# Nanobody binding to a Chryseobacterium DUF4279 domain-containing protein

Target: MTEYILKIEASKQFFPQITSVLGIEPSKTDYAWELSIKENDEVFTKAIPYFISLIEHKRSELEKIGITGGSVSVWLYKVYIGQCNMEFSPAEMKLLSDHDITLCVSCWEDVKDDQVEKNR

Starting nanobody (numbered sequentially): EVQLQASGGGLVQAGGSLRLSCAASGSGYSFIIMAWYRQSPGKERELVAKSILGVLSSADSVKGRFTISNDAAKNTVDLQMNSLKPEDTAVYYCNARAVNTRIGDHRQEDVWGQGTQVTVSS

Structure prediction before any mutation:
Amino acid sequence: MTEYILKIEASKQFFPQITSVLGIEPSKTDYAWELSIKENDEVFTKAIPYFISLIEHKRSELEKIGITGGSVSVWLYKVYIGQCNMEFSPAEMKLLSDHDITLCVSCWEDVKDDQVEKNR
Amino acid sequence: EVQLQASGGGLVQAGGSLRLSCAASGSGYSFIIMAWYRQSPGKERELVAKSILGVLSSADSVKGRFTISNDAAKNTVDLQMNSLKPEDTAVYYCNARAVNTRIGDHRQEDVWGQGTQVTVSS
Repeated sequence: MTEYILKIEASKQFFPQITSVLGIEPSKTDYAWELSIKENDEVFTKAIPYFISLIEHKRSELEKIGITGGSVSVWLYKVYIGQCNMEFSPAEMKLLSDHDITLCVSCWEDVKDDQVEKNR
Repeated sequence: EVQLQASGGGLVQAGGSLRLSCAASGSGYSFIIMAWYRQSPGKERELVAKSILGVLSSADSVKGRFTISNDAAKNTVDLQMNSLKPEDTAVYYCNARAVNTRIGDHRQEDVWGQGTQVTVSS
């Protein structure tokens, strides 16, 4: 199971303005403005290109409300059984690099699949 | 600092219902897995229900009787326990697995609540 998050760190008072600038409602606004995409099947929109498409022409407007450099990141959460396999294309890595956006990855083993002690 | 607050246990007659609640707190943490476990005396702790990135499931042993729900805004998971049986008597524990979501601070936490007693009388 995989979830991608576009994360924008800002003071809570700016969250409505981020929503207005980007034109999309966040999935969660706790300590940051967050937009979540979950991979539920094999056919879905590629999260990194989609997130970049939301912000690439809005950088100036985001800067006017204090959203700069390290305030924007992309997070990948993966909960796996057995093997944790991931692939990032050169195009995806270039999109992140061109926009100075850090990709953070957090991988977790599913609790249902706890280690069964093998007789060895 | 991640902390868990569990509540809702107690004594109930067989066939009855209880609702357990677990709230997680921790500034800057994302809660990736939240789960309910239980432990009867002399037995190993067993998984009862879980939330994986908000996807909910119950263990086969309680499927159809216990339902987990979550509130992502409050970082809570609740366990609705129906059709309770004496064999459901146990200490119920909430568990959260979380990651700090600040760039450069990727500490992970695996935190357990103190447990709440559920006793089902015949």

All structures and binding outcomes here are computational predictions, and none has been measured.

## CDR1 and CDR2 around target Y77

The first mutant is S30T+G54V. Binder S30 hydrogen-bonds to and packs against target Y77, while G54 only grazes target K38. The pair is predicted to destabilize the complex severely. No reliable binding pose emerges, so new contacts cannot be described. Both mutations add β-branched side chains that may crowd their surroundings, but their effects cannot be separated.

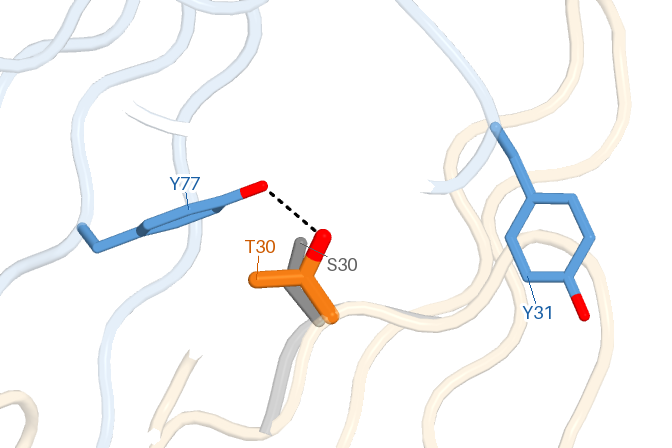
The S30T site with target Y31 and Y77; close-ups show the old side chain in gray, the new one in orange and target residues in blue. In every panel, a dashed line is a polar contact in that particular model; the description keeps to bonds found in a majority of the models.

I32L alters a CDR1 residue resting against target Y77 and W108. Predicted binding is essentially unchanged, and the starting design remains the parent sequence, the best so far. Leucine keeps Y77 and trades W108 for target V79, suggesting that either aliphatic shape suits this hydrophobic patch.

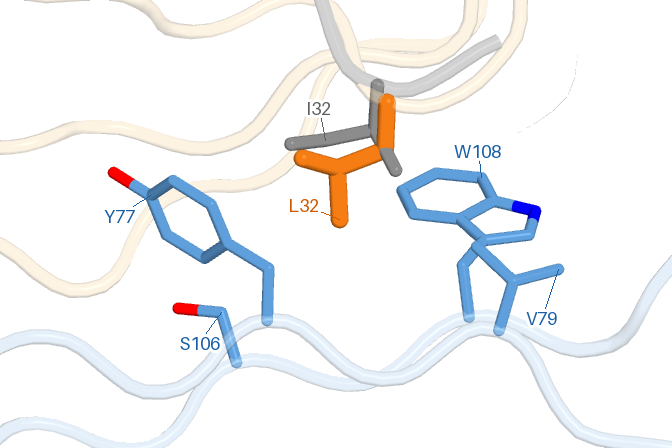
I32L beside target Y77, V79, S106 and W108.

## CDR3 along target K7 and W75

T101Q replaces a threonine that hydrogen-bonds to target K7 through both backbone and side chain, and packs against target W75 and Y77. This mutant is expected to be a stronger binder and becomes the parent sequence. Glutamine keeps the backbone bond, gives up the aromatic packing and hydrogen-bonds to target E34. Its longer polar side chain may be better placed to reach the charged residues here.

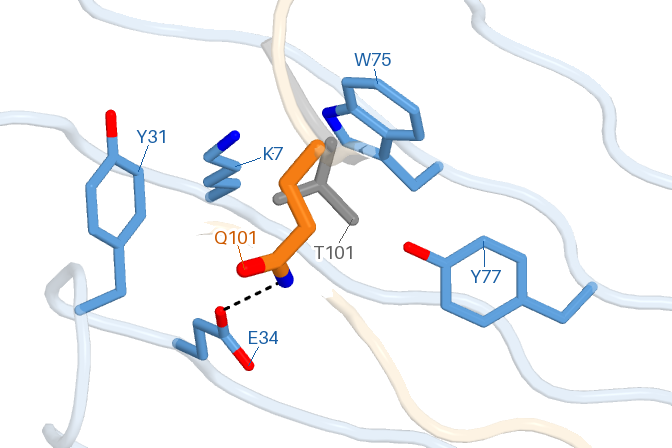
T101Q with target K7, Y31, E34, W75 and Y77.

H106M changes a CDR3 histidine that touches target W75 and C104 in the starting design but has no consistent contact in the parent sequence. The modelled interface improves, and the mutation is kept. Methionine packs against both residues, while binder Q101 gains packing with W75 and a hydrogen bond to target Y77. A flexible, nonpolar side chain probably fits the tryptophan and cysteine surface better than a polar ring.

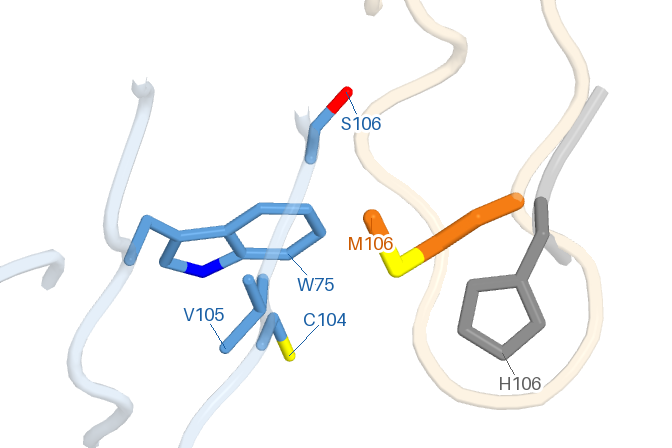
H106M next to target W75, C104, V105 and S106.

## The CDR1 and CDR3 flanks

In G26D+E109V, binder G26 lies at the fringe of target Y31, and binder E109 at the fringe of target W108. The combination is computed to be favorable and joins T101Q and H106M in the parent sequence. Both new residues remain peripheral. Elsewhere, binder I33 gains packing with target V79, binder Q108 hydrogen-bonds to target S106, and binder Q101 exchanges its contacts with target E34, W75 and Y77 for a side-chain bond to K7. The benefit may be indirect, through loop positioning, and cannot be assigned to either mutation.

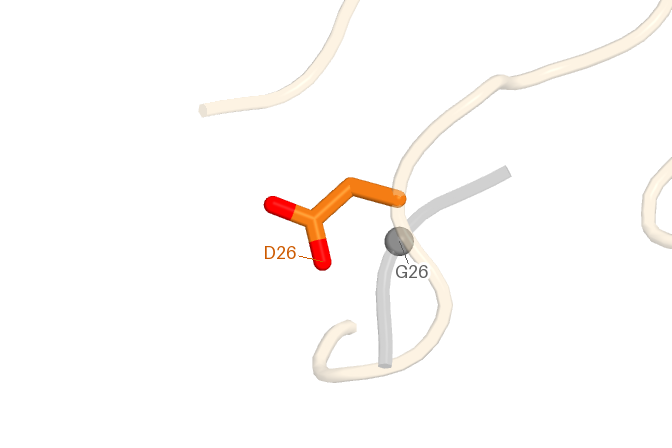
The G26D site, with no target residue near enough to be drawn.

Q108L acts on a binder glutamine that packs against target W108 and hydrogen-bonds to target S106 and the backbone of C107. The mutation is predicted to destabilize the complex and is dropped. Leucine retains the tryptophan contact but can make neither hydrogen bond, which likely accounts for the loss.

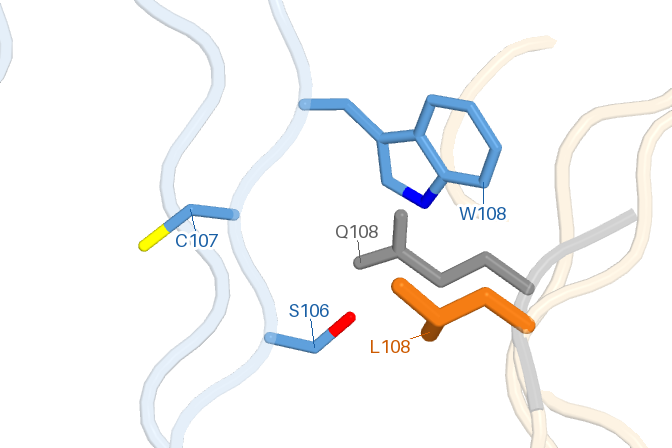
Q108L alongside target S106, C107 and W108.

S30D puts a charge on the binder position that hydrogen-bonds to and packs against target Y77. The modelled interface is about as good as before, so the parent sequence keeps serine. Aspartate preserves both contacts and forms salt bridges with target K7 and K28. However, it sits near the like-charged target E34, and binder Q101 loses its backbone bond to K7. These gains and costs may cancel.

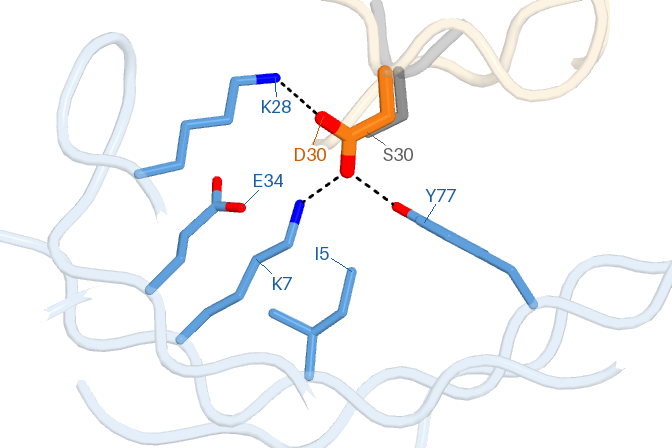
S30D among target I5, K7, K28, E34 and Y77.

## CDR2 at the target's N-terminus, and neighboring loops

L53H replaces a leucine nestled against target M1, T2, Y77 and V79, with a backbone hydrogen bond to target K38. The mutant is expected to be a much weaker binder and is set aside. Histidine keeps most of that packing and adds hydrogen bonds to target E3 and the backbones of M1 and Y77. Meanwhile, binder S30 and Q101 each lose a hydrogen bond, and binder I52 loses contact with M1. A rigid polar ring may disturb this largely hydrophobic site by more than its new bonds repay.

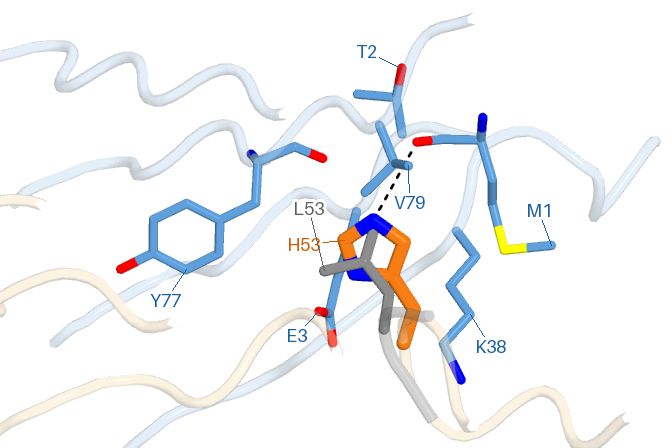
L53H surrounded by target M1, T2, E3, K38, Y77 and V79.

G54S+I103L pairs a change at the CDR2 glycine skirting target K38 with one at a CDR3 isoleucine lying against target T102 and C104. Together they are computed to be unfavorable, and neither is retained. Serine adds no contact, while leucine extends its packing to target S73 and W75. The contacts do not explain the decline; either the loss of glycine's flexibility or the altered shape at position 103 could contribute.

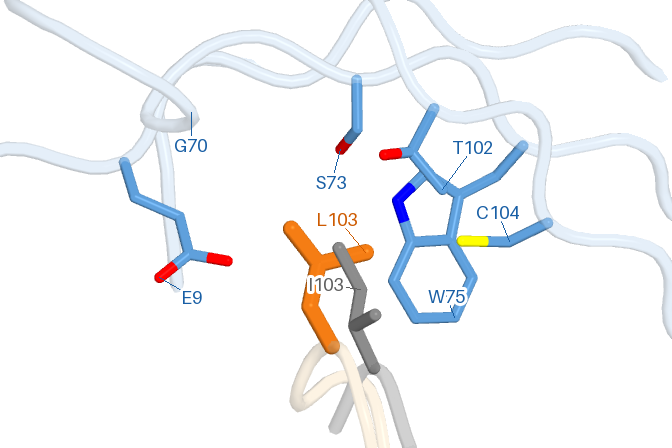
I103L with target E9, G70, S73, W75, T102 and C104.

G28L adds a side chain where CDR1 only brushes target Y31. The mutation is computed to be neutral and is not adopted. Leucine does pack against the tyrosine, but a contact at the rim may bury too little surface to matter. Binder L47 loses its contact with target K112, evidently at little cost.

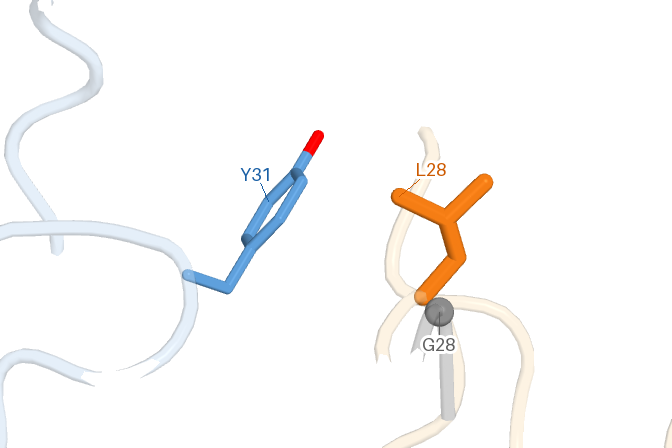
G28L beside target Y31.

## The surface around target V111 and the CDR2 and CDR3 turns

In I33T+Q101L, binder I33 packs against target V79 and V111, and Q101 bonds to target K7 through backbone and side chain. The modelled interface deteriorates, leaving the parent sequence unchanged. Threonine hardly reaches V79 and loses V111. Leucine keeps the backbone bond and packs against target Y31 and W75, but cannot make the side-chain bond. Either the lost packing or the lost hydrogen bond could be responsible.

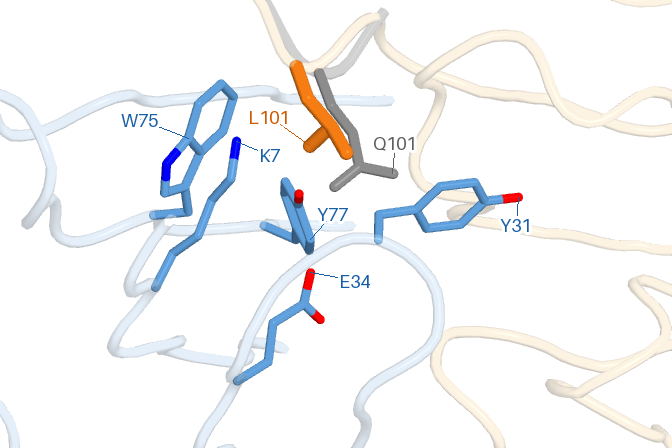
Q101L with target K7, Y31, E34, W75 and Y77.

G54P changes only the CDR2 glycine at the edge of target K38. It is predicted to destabilize the complex greatly and is discarded. Proline packs against K38, but hydrogen bonds disappear between binder S30 and target Y77, and between binder K50 and the target V111 backbone. The loop probably needs a backbone shape that glycine adopts easily. This fits the declines with valine and serine too, although each came with a second mutation.

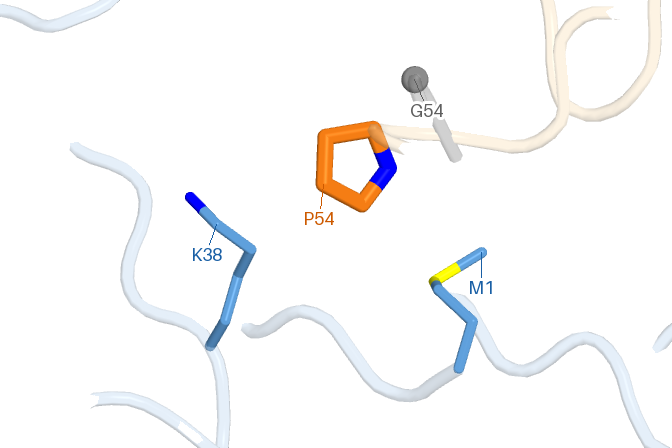
G54P near target M1 and K38.

R97A shortens a CDR3 arginine that lies against target W108 and V111. A weaker binder is expected, so arginine stays. Alanine still touches W108 but loses V111, the pose shifts, and binder K50 no longer bonds to the V111 backbone. Arginine makes no salt bridge here, so its length probably serves to fill space and steady the nanobody.

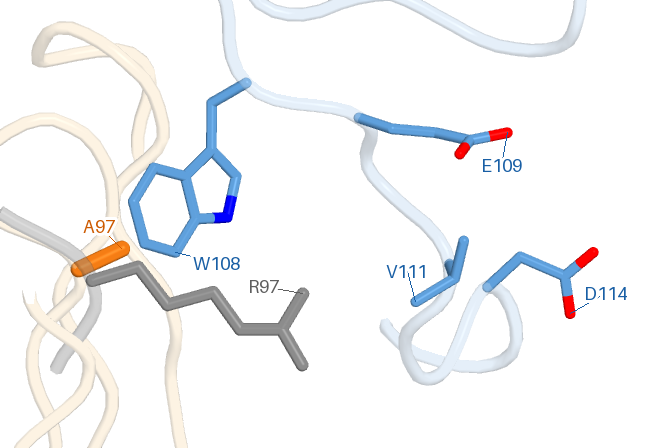
R97A with target W108, E109, V111 and D114.

I103S puts a small polar residue in place of the isoleucine covering target T102 and C104. The modelled interface deteriorates sharply, and the mutation is rejected. Serine loses both contacts and only skims target E9. Nonpolar bulk seems important for anchoring this part of CDR3, although the earlier leucine double mutant leaves open whether shape also matters.

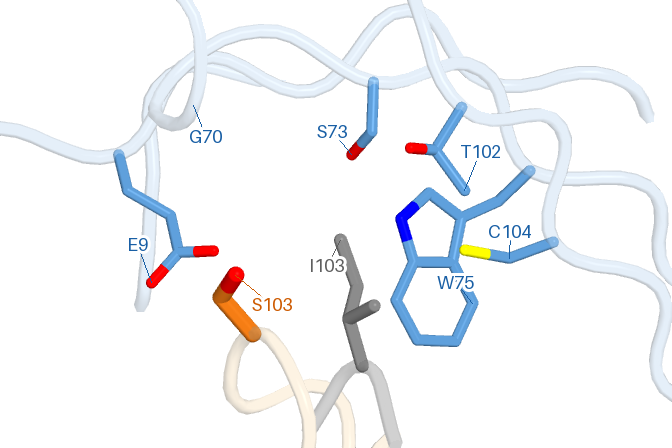
I103S among target E9, G70, S73, W75, T102 and C104.

I33A trims the binder side chain that spans target V79 and V111. This is computed to be unfavorable, and isoleucine is retained. Alanine makes no lasting contact with the target. As with threonine in the earlier double mutant, a smaller residue probably leaves the two valines poorly covered.

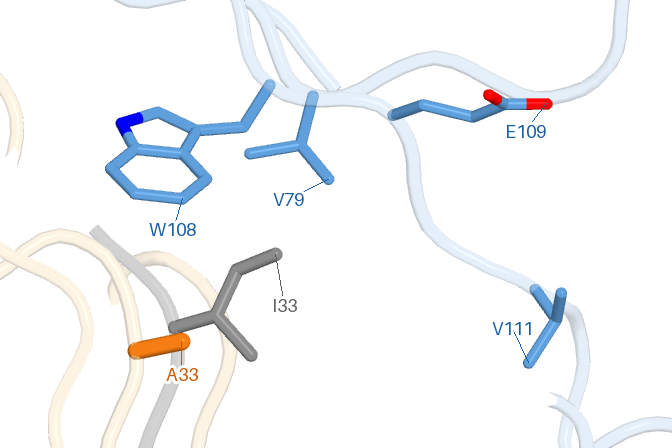
I33A near target V79, W108, E109 and V111.

## The whole interface

The best design carries G26D+T101Q+H106M+E109V. Its interface is modelled with confidence, and it is expected to be a much stronger binder than the starting nanobody.

Final nanobody: EVQLQASGGGLVQAGGSLRLSCAASDSGYSFIIMAWYRQSPGKERELVAKSILGVLSSADSVKGRFTISNDAAKNTVDLQMNSLKPEDTAVYYCNARAVNQRIGDMRQVDVWGQGTQVTVSS

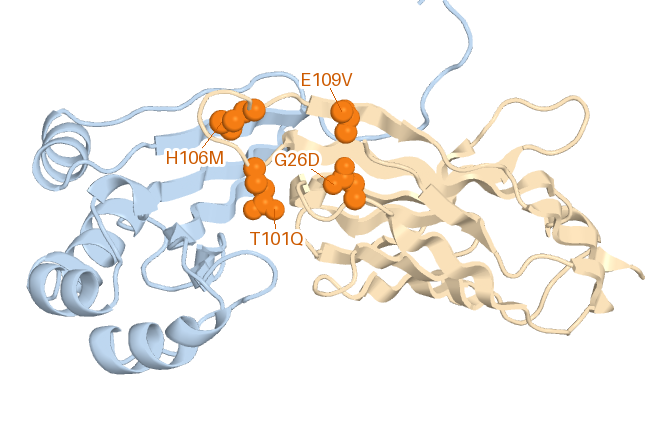
The final complex, with the target in pale blue, the binder in pale orange and side chains that differ from the start as orange spheres.

The predictions favor nonpolar coverage of the target's strands. That means binder L53 against target M1, Y77 and V79, I33 across the two valines, I103 over T102 and C104, and M106 against W75 and C104. The long side chain of binder R97 appears to support the contact with target W108 and V111.

Polar side chains are favored where they find partners without disrupting their neighbors: glutamine at binder position 101 near target K7, and at 108 beside target S106 and C107. Binder K50 forms a salt bridge with target D110, though its contribution is untested. D26 and V109 are favored only as a pair. Binder positions 28 and 32 tolerate leucine, and position 30 tolerates aspartate, without predicted gain.

The predictions argue against shrinking binder I33, R97 or I103, placing histidine at 53, removing the amide at 108, or replacing G54, particularly with proline. On this target, added contacts alone are a poor guide to predicted binding.